Designing a minibinder for an alpha-fimbriae chaperone protein

The target is the alpha-fimbriae chaperone protein from Gammaproteobacteria, possibly a single domain of it: MWFHSSIDPRRGTLKNNGTLRVPLREIGICDADSSCKWIKEDATIYPDTERKLKTLTKTQGQKYKFRYFNWVNKTAEEADLPVVQ

The starting binder is: MTEAEFEAMVRRKLAGELSPAAVEKAVRILKAQFRDDKDDEVSVRLLMPDGGERKAFDFNIRKAS

Here is the predicted structure of the unmutated complex.
């Protein structure tokens, strides 16, 4: 809920579907057995916005993850990053 | 551009497109983005629910020029 986000890999954008801003750190491009290549994306994504990513451009992965700072709990977190519908 | 110039541009672009309350929320979000983003140029799409439908507005933020 707080940090729900989705990726549009064809447009190279990240949409914040949550209620809180997301201090993004990395995006993981993962294959079917969860082996991921991590790409640095140091940006803050605000609710109700979709931001173009600076480093990550059009990409094709089986699934995606992201790493972000949870500033409420003051912890670094990693979660699944669903593709936008 | 400066933050004040950016805000004026956002208000002009959204005038008549959103309710006054929605404009104020959008300005708050986009000003926070302007202040917090480290990049000199950022492309952002604002997605605002207004009148039961989502409205989309594209902004290109250029801080250094």
């Amino acid at each position: 809920m707080w940090f729900h986000s989705s990726i549009d890999p064809r447009r190279g954008t990240l949409k914040n579907n949550g209620t809180l801003r997301v201090p993004l750190r990395e995006i993981g491009i993962c294959d079917a057995d969860s082996s991921c290549k991590w790409i640095k994306e140091d940006a803050t994504i605000y609710p109700d916005t979709e931001r173009k990513l600076k480093t990550l451009t059009k990409t094709q992965g089986q699934k995606y993850k992201f790493r972000y700072f949870n500033w409420v709990n003051k912890t670094a977190e990693e979660a699944d990053l669903p593709v936008v519908q | 551009m400066t933050e004040a110039e950016f805000e004026a541009m956002v208000r002009r672009k959204l005038a008549g497109e959103l309710s006054p309350a929605a404009v104020e929320k959008a300005v708050r979000i986009l000003k926070a983005q302007f202040r917090d983003d480290k990049d000199d140029e950022v492309s952002v799409r604002l997605l605002m629910p207004d009148g039961g439908e989502r409205k989309a507005f594209d902004f290109n933020i250029r801080k250094a020029s």

Every structure and outcome here is a computer prediction, and nothing has been measured in a lab.

What does V42Q, in the binder's first strand, do to predicted affinity? It reduces it. Valine rests against target R51, and glutamine keeps that contact and adds a hydrogen bond. However, binder Q33 loses its hydrogen bond to the backbone of target T44, which may outweigh the gain. Valine stays.

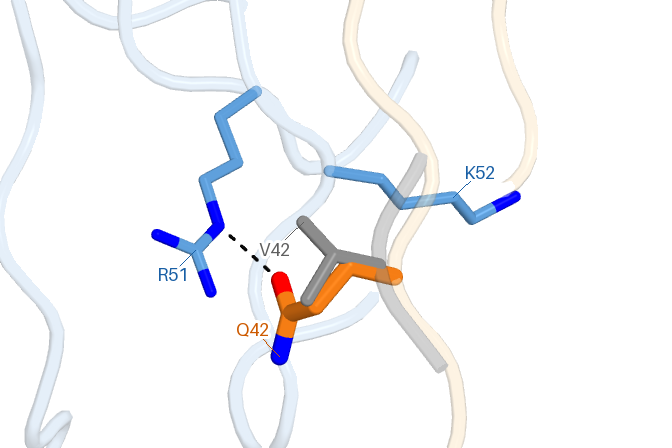
V42Q beside target R51 and K52, with the old side chain gray, the new one orange and target residues blue. The close-ups each come from a single predicted structure, whose polar contacts are dashed; the description keeps to bonds found in a majority of the models.

Does L47H, in the same strand, tighten or loosen the modelled complex? It tightens it. Like leucine, histidine lies against target K15 and pairs backbones with target D48. Its polar ring also hydrogen-bonds to target E50, which probably helps, although binder K25 loses its salt bridge to target D48. This becomes the best design so far.

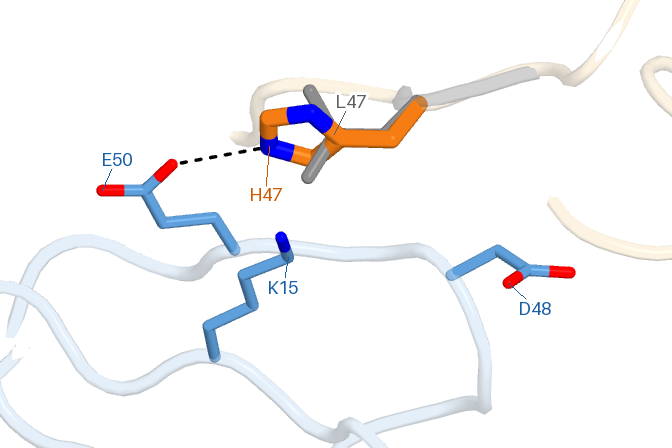
L47H with target K15, D48 and E50.

How should a variant with the first-strand substitutions S43Y and L46N rank in predicted binding? Far below the best design so far. Binder S43 pairs backbones with target K52, while binder L46 only grazes target D48 and T49. The variant cannot be placed reliably on the target, so contacts cannot show which substitution is responsible. Both are dropped.

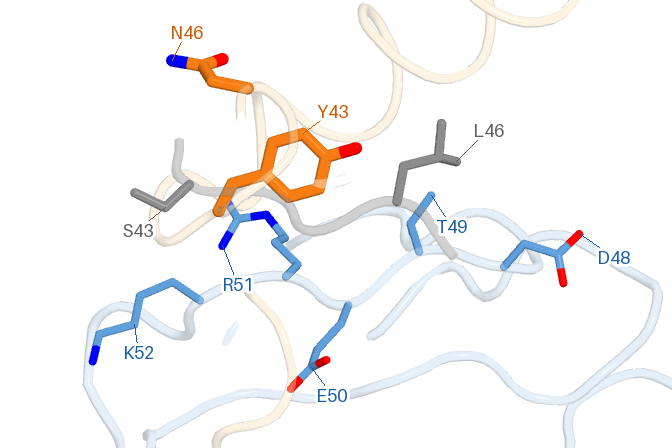
S43Y and L46N, laid onto the earlier design's pose, with target D48 through K52.

What happens to expected affinity when L46N comes with D36Y, in the binder's second helix? It falls sharply. Aspartate touches and hydrogen-bonds to target Y46, but the variant's position is uncertain. Tyrosine may be too bulky here, though L46N, shared with the previous step, could equally be the cause. Neither is kept.

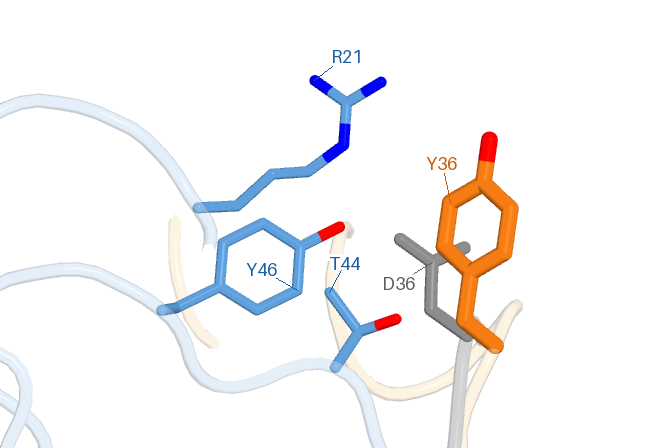
D36Y, laid onto the earlier design's pose, with target R21, T44 and Y46.

Do V42F and R54Q together tighten or loosen the modelled complex? Neither; it is about the same. Phenylalanine leans on target R51 as valine does. In the binder's second strand, glutamine removes a positive charge near the likewise positive target K15 but forms no lasting contact. The pair is not adopted.

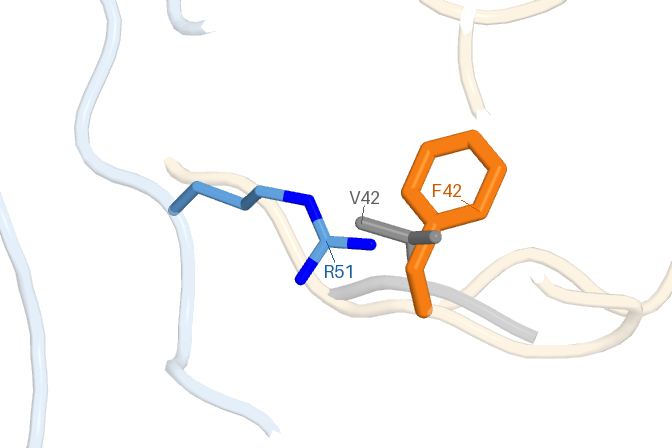
V42F with target R51.

Where should D36P rank in predicted binding? Below the best design so far. Proline gives up aspartate's contacts with target Y46. Binder Q33 also loses its bond to target T44, and binder D37 its salt bridge to target R51. Proline lacks a backbone NH and may distort this end of the helix, so it is discarded.

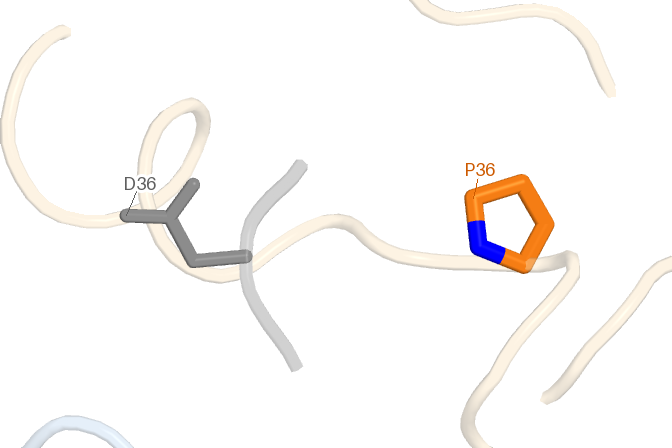
D36P, with the old binder laid onto the new pose and no target residue close enough to draw.

What do Q33N, in the second helix, and D39N, in the following loop, do to predicted affinity? They reduce it. The shorter N33 still touches target Y46 but misses the backbone of target T44. Neutral N39 trades salt bridges with target R51 and K54 for a hydrogen bond to the lysine. Either loss could matter, and both substitutions are dropped.

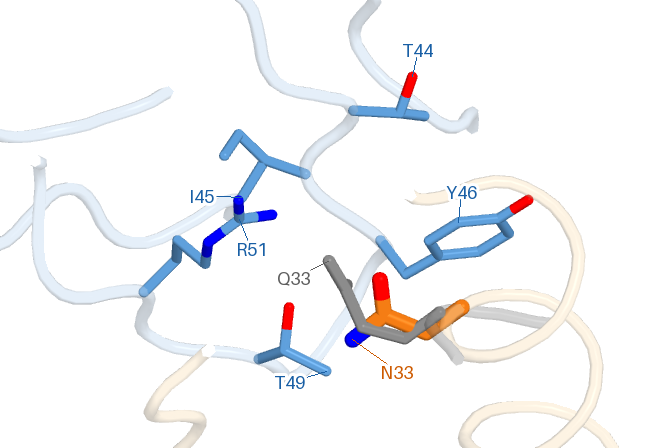
Q33N with target T44, I45, Y46, T49 and R51.

Does Q33R tighten or loosen the modelled complex? It loosens it greatly. Glutamine bonds to the backbone of target T44 and sits against target Y46, whereas the arginine variant has no dependable placement. A longer, charged side chain probably suits this spot poorly. Glutamine stays.

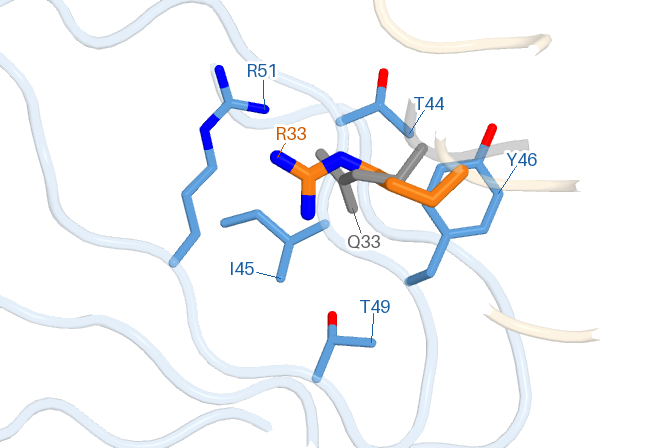
Q33R with target T44, I45, Y46, T49 and R51.

How should the loop substitution D37S, combined with R45K in the first strand, rank in predicted binding? Below the best design so far. Serine loses aspartate's salt bridge to target R51. Lysine keeps the backbone bond to target E50 and avoids arginine's close approach to the positive target R11. Binder K25 regains its salt bridge, but binder Q33 and S43 lose their bonds to the target backbone. The pair is dropped.

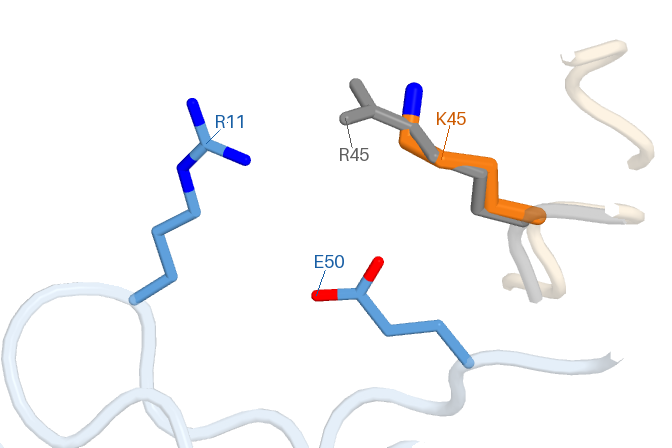
R45K with target R11 and E50.

What do D37E and S43E do to expected affinity? They raise it. Binder E37 keeps the salt bridge to target R51, and binder E43 keeps the backbone bond to target K52 without serine's additional packing. These contacts do not explain the gain, although longer acids plausibly suit such positive neighbors. Both are carried forward.

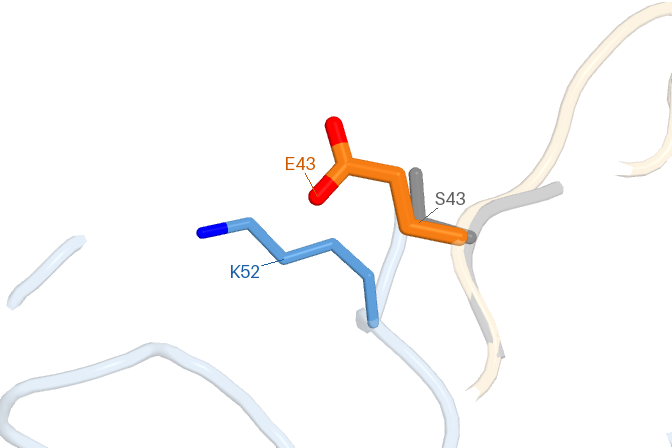
S43E with target K52.

Do D39E and the first-strand substitution P49V tighten or loosen the modelled complex? They tighten it. Binder E39 stays against target K54 but gives up aspartate's salt bridge to target R51, which binder V44 now touches. Neither proline nor valine at 49 makes a persistent target contact, though valine may favor a more regular strand. The credit cannot be divided, and both are kept.

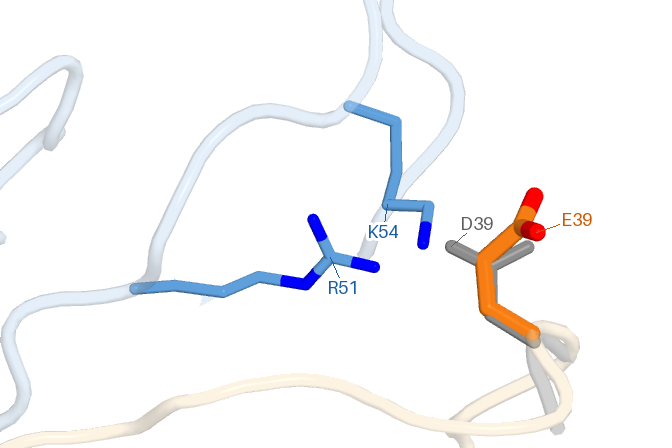
D39E with target R51 and K54.

Where should E39Y with R45N rank in predicted binding? Far below the best design so far. Tyrosine still touches target K54, and asparagine keeps the backbone bond to target E50 while removing the charge near target R11. Yet binder V44 leaves target R51, and Q33 loses a bond it has acquired to the backbone of target Y46. New contacts by binder K25 and K38 apparently do not compensate, and neither substitution stays.

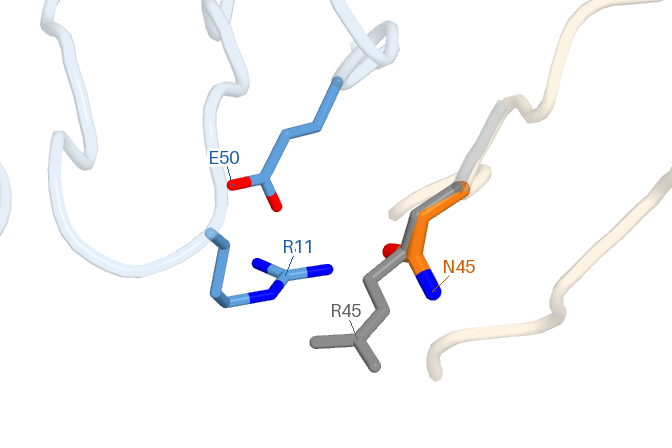
R45N with target R11 and E50.

What do E39A and H47R do to predicted affinity? They reduce it sharply. The variant has no trustworthy bound arrangement to inspect. Alanine removes the acid beside target K54, and arginine replaces the ring bonded to target E50 with a positive charge near target K15. Either could be costly, and both are dropped.

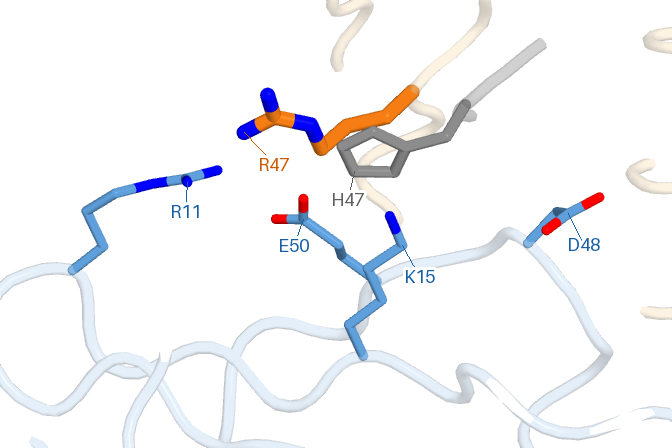
H47R with target R11, K15, D48 and E50.

Does the reversal E37D tighten or loosen the modelled complex? It loosens it greatly. Aspartate still forms the salt bridge to target R51, but binder Q33 loses its bond to target Y46 and binder V44 no longer touches target R51. Glutamate's extra carbon may let the bridge form without pulling those neighbors out of place. E37 stays.

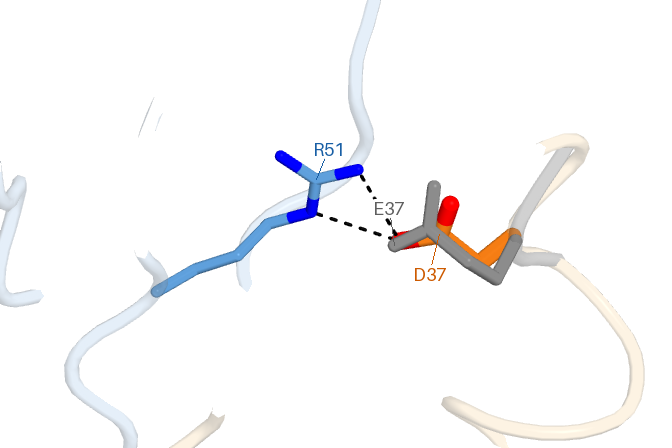
E37D with target R51.

How should E37R rank in predicted binding? Far below the best design so far. The salt bridge to target R51 disappears, and the two arginines would be expected to repel. Binder E39 takes over the bridge and binder K25 reaches target D48, but the same Q33 and V44 contacts are lost. The substitution is discarded.

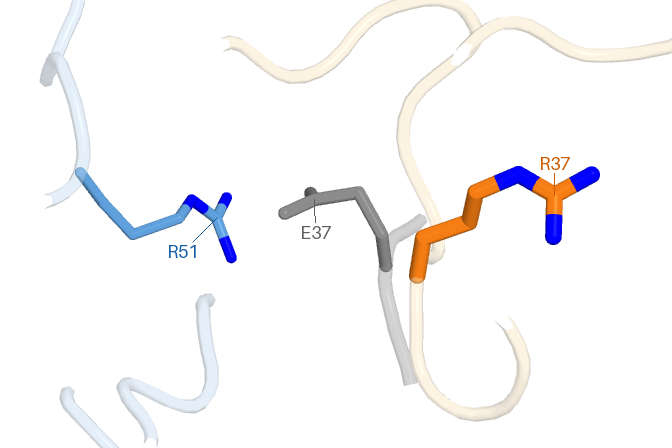
E37R with target R51.

What do E37A and E43S do to expected affinity? They lower it greatly. Serine preserves the backbone bond to target K52, but alanine cannot bridge to target R51. Binder E39 shifts there from target K54, binder K25 again reaches target D48, and binder Q33 loses its bond to target T44. Losing E37 is a likely cause, though this step does not isolate it. Neither is kept.

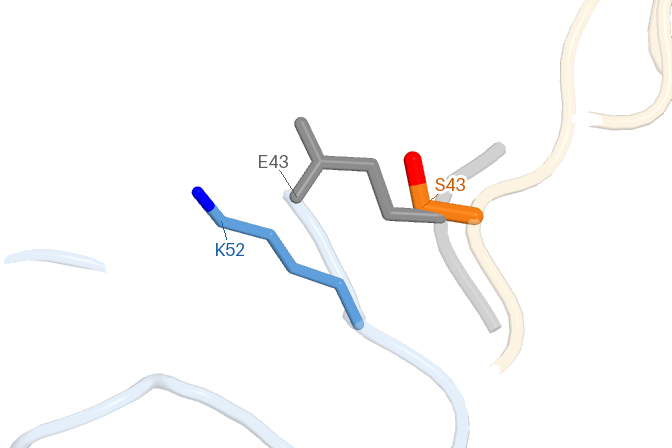
E43S with target K52.

Does D36A tighten or loosen the modelled complex? It tightens it. Alanine gives up aspartate's hydrogen bond to target Y46 and only brushes that residue and target T44. Meanwhile, binder Q33 gains contact with target T49, and binder R45 with target E50. A small residue that, unlike proline, favors helices may let the surfaces settle closer. It is carried forward.

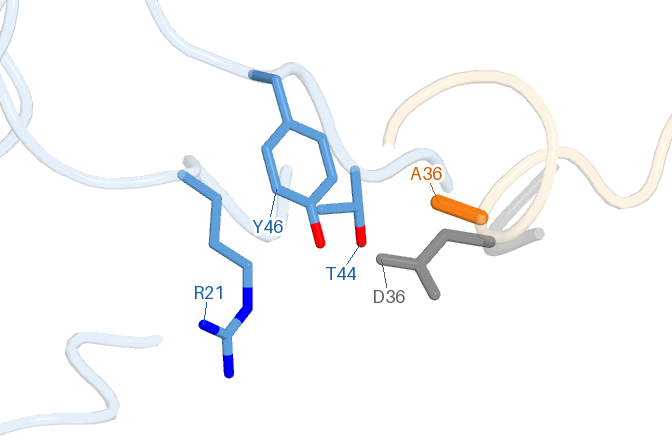
D36A with target R21, T44 and Y46.

Where should E37S rank in predicted binding? Far below the best design so far. Serine only skims target R51, and binder E39 again leaves target K54 to bridge to it. Binder A36 gains contact with target Y46, but Q33 loses its backbone bond to that residue and its contact with target T49. A neighboring acid seems a poor stand-in, so E37 stays.

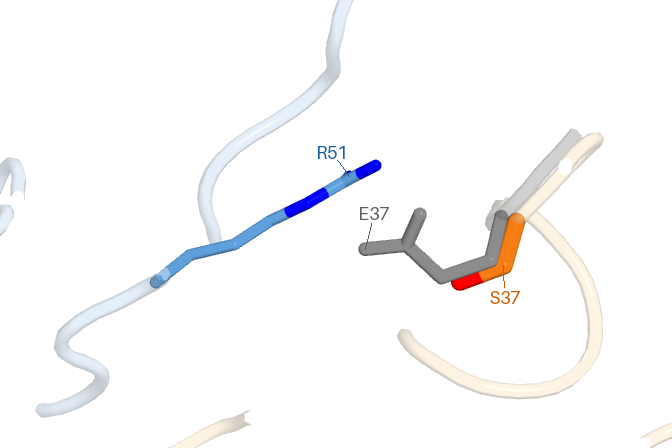
E37S with target R51.

The best design overall carries D36A, D37E, D39E, S43E, L47H and P49V. It has a confidently modelled interface and is predicted to bind far better than the starting binder: MTEAEFEAMVRRKLAGELSPAAVEKAVRILKAQFRAEKEDEVEVRLHMVDGGERKAFDFNIRKAS

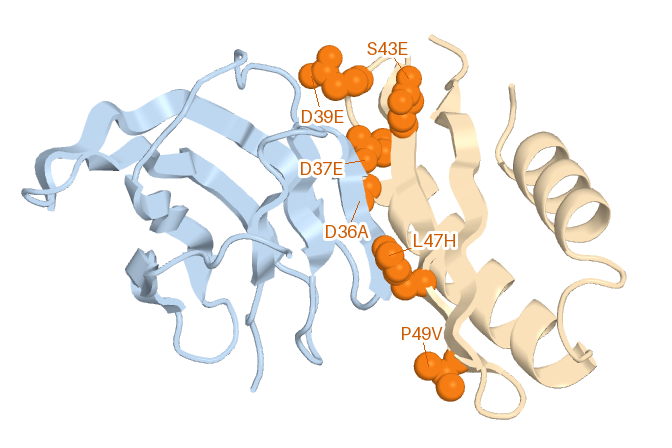
The final complex, with the target pale blue, the binder pale orange and side chains that differ from the start as orange spheres.

For this target, the predictions favor a binder strand whose positions 43, 45 and 47 pair backbones with target K52, E50 and D48. Histidine at 47 adds a hydrogen bond to target E50, while binder V42 and V44 lie against target R51. In the helix, they favor glutamine at 33, bonded to the backbone of target T44 and Y46, and a small alanine at 36.

The clearest preference is for glutamate at binder 37, bridging to target R51; a shorter acid, a small neutral residue or a positive charge is predicted to cost heavily. Glutamates at binder 39, bridging to target K54, and at 43 also appear suitable, though their support comes from paired substitutions. The predictions argue against arginine at 33, proline at 36 and glutamine at 42. Asparagine at 46 is suspect but never tried alone. More broadly, changes that add a contact while breaking binder Q33's bonds to the target backbone fare poorly in the models.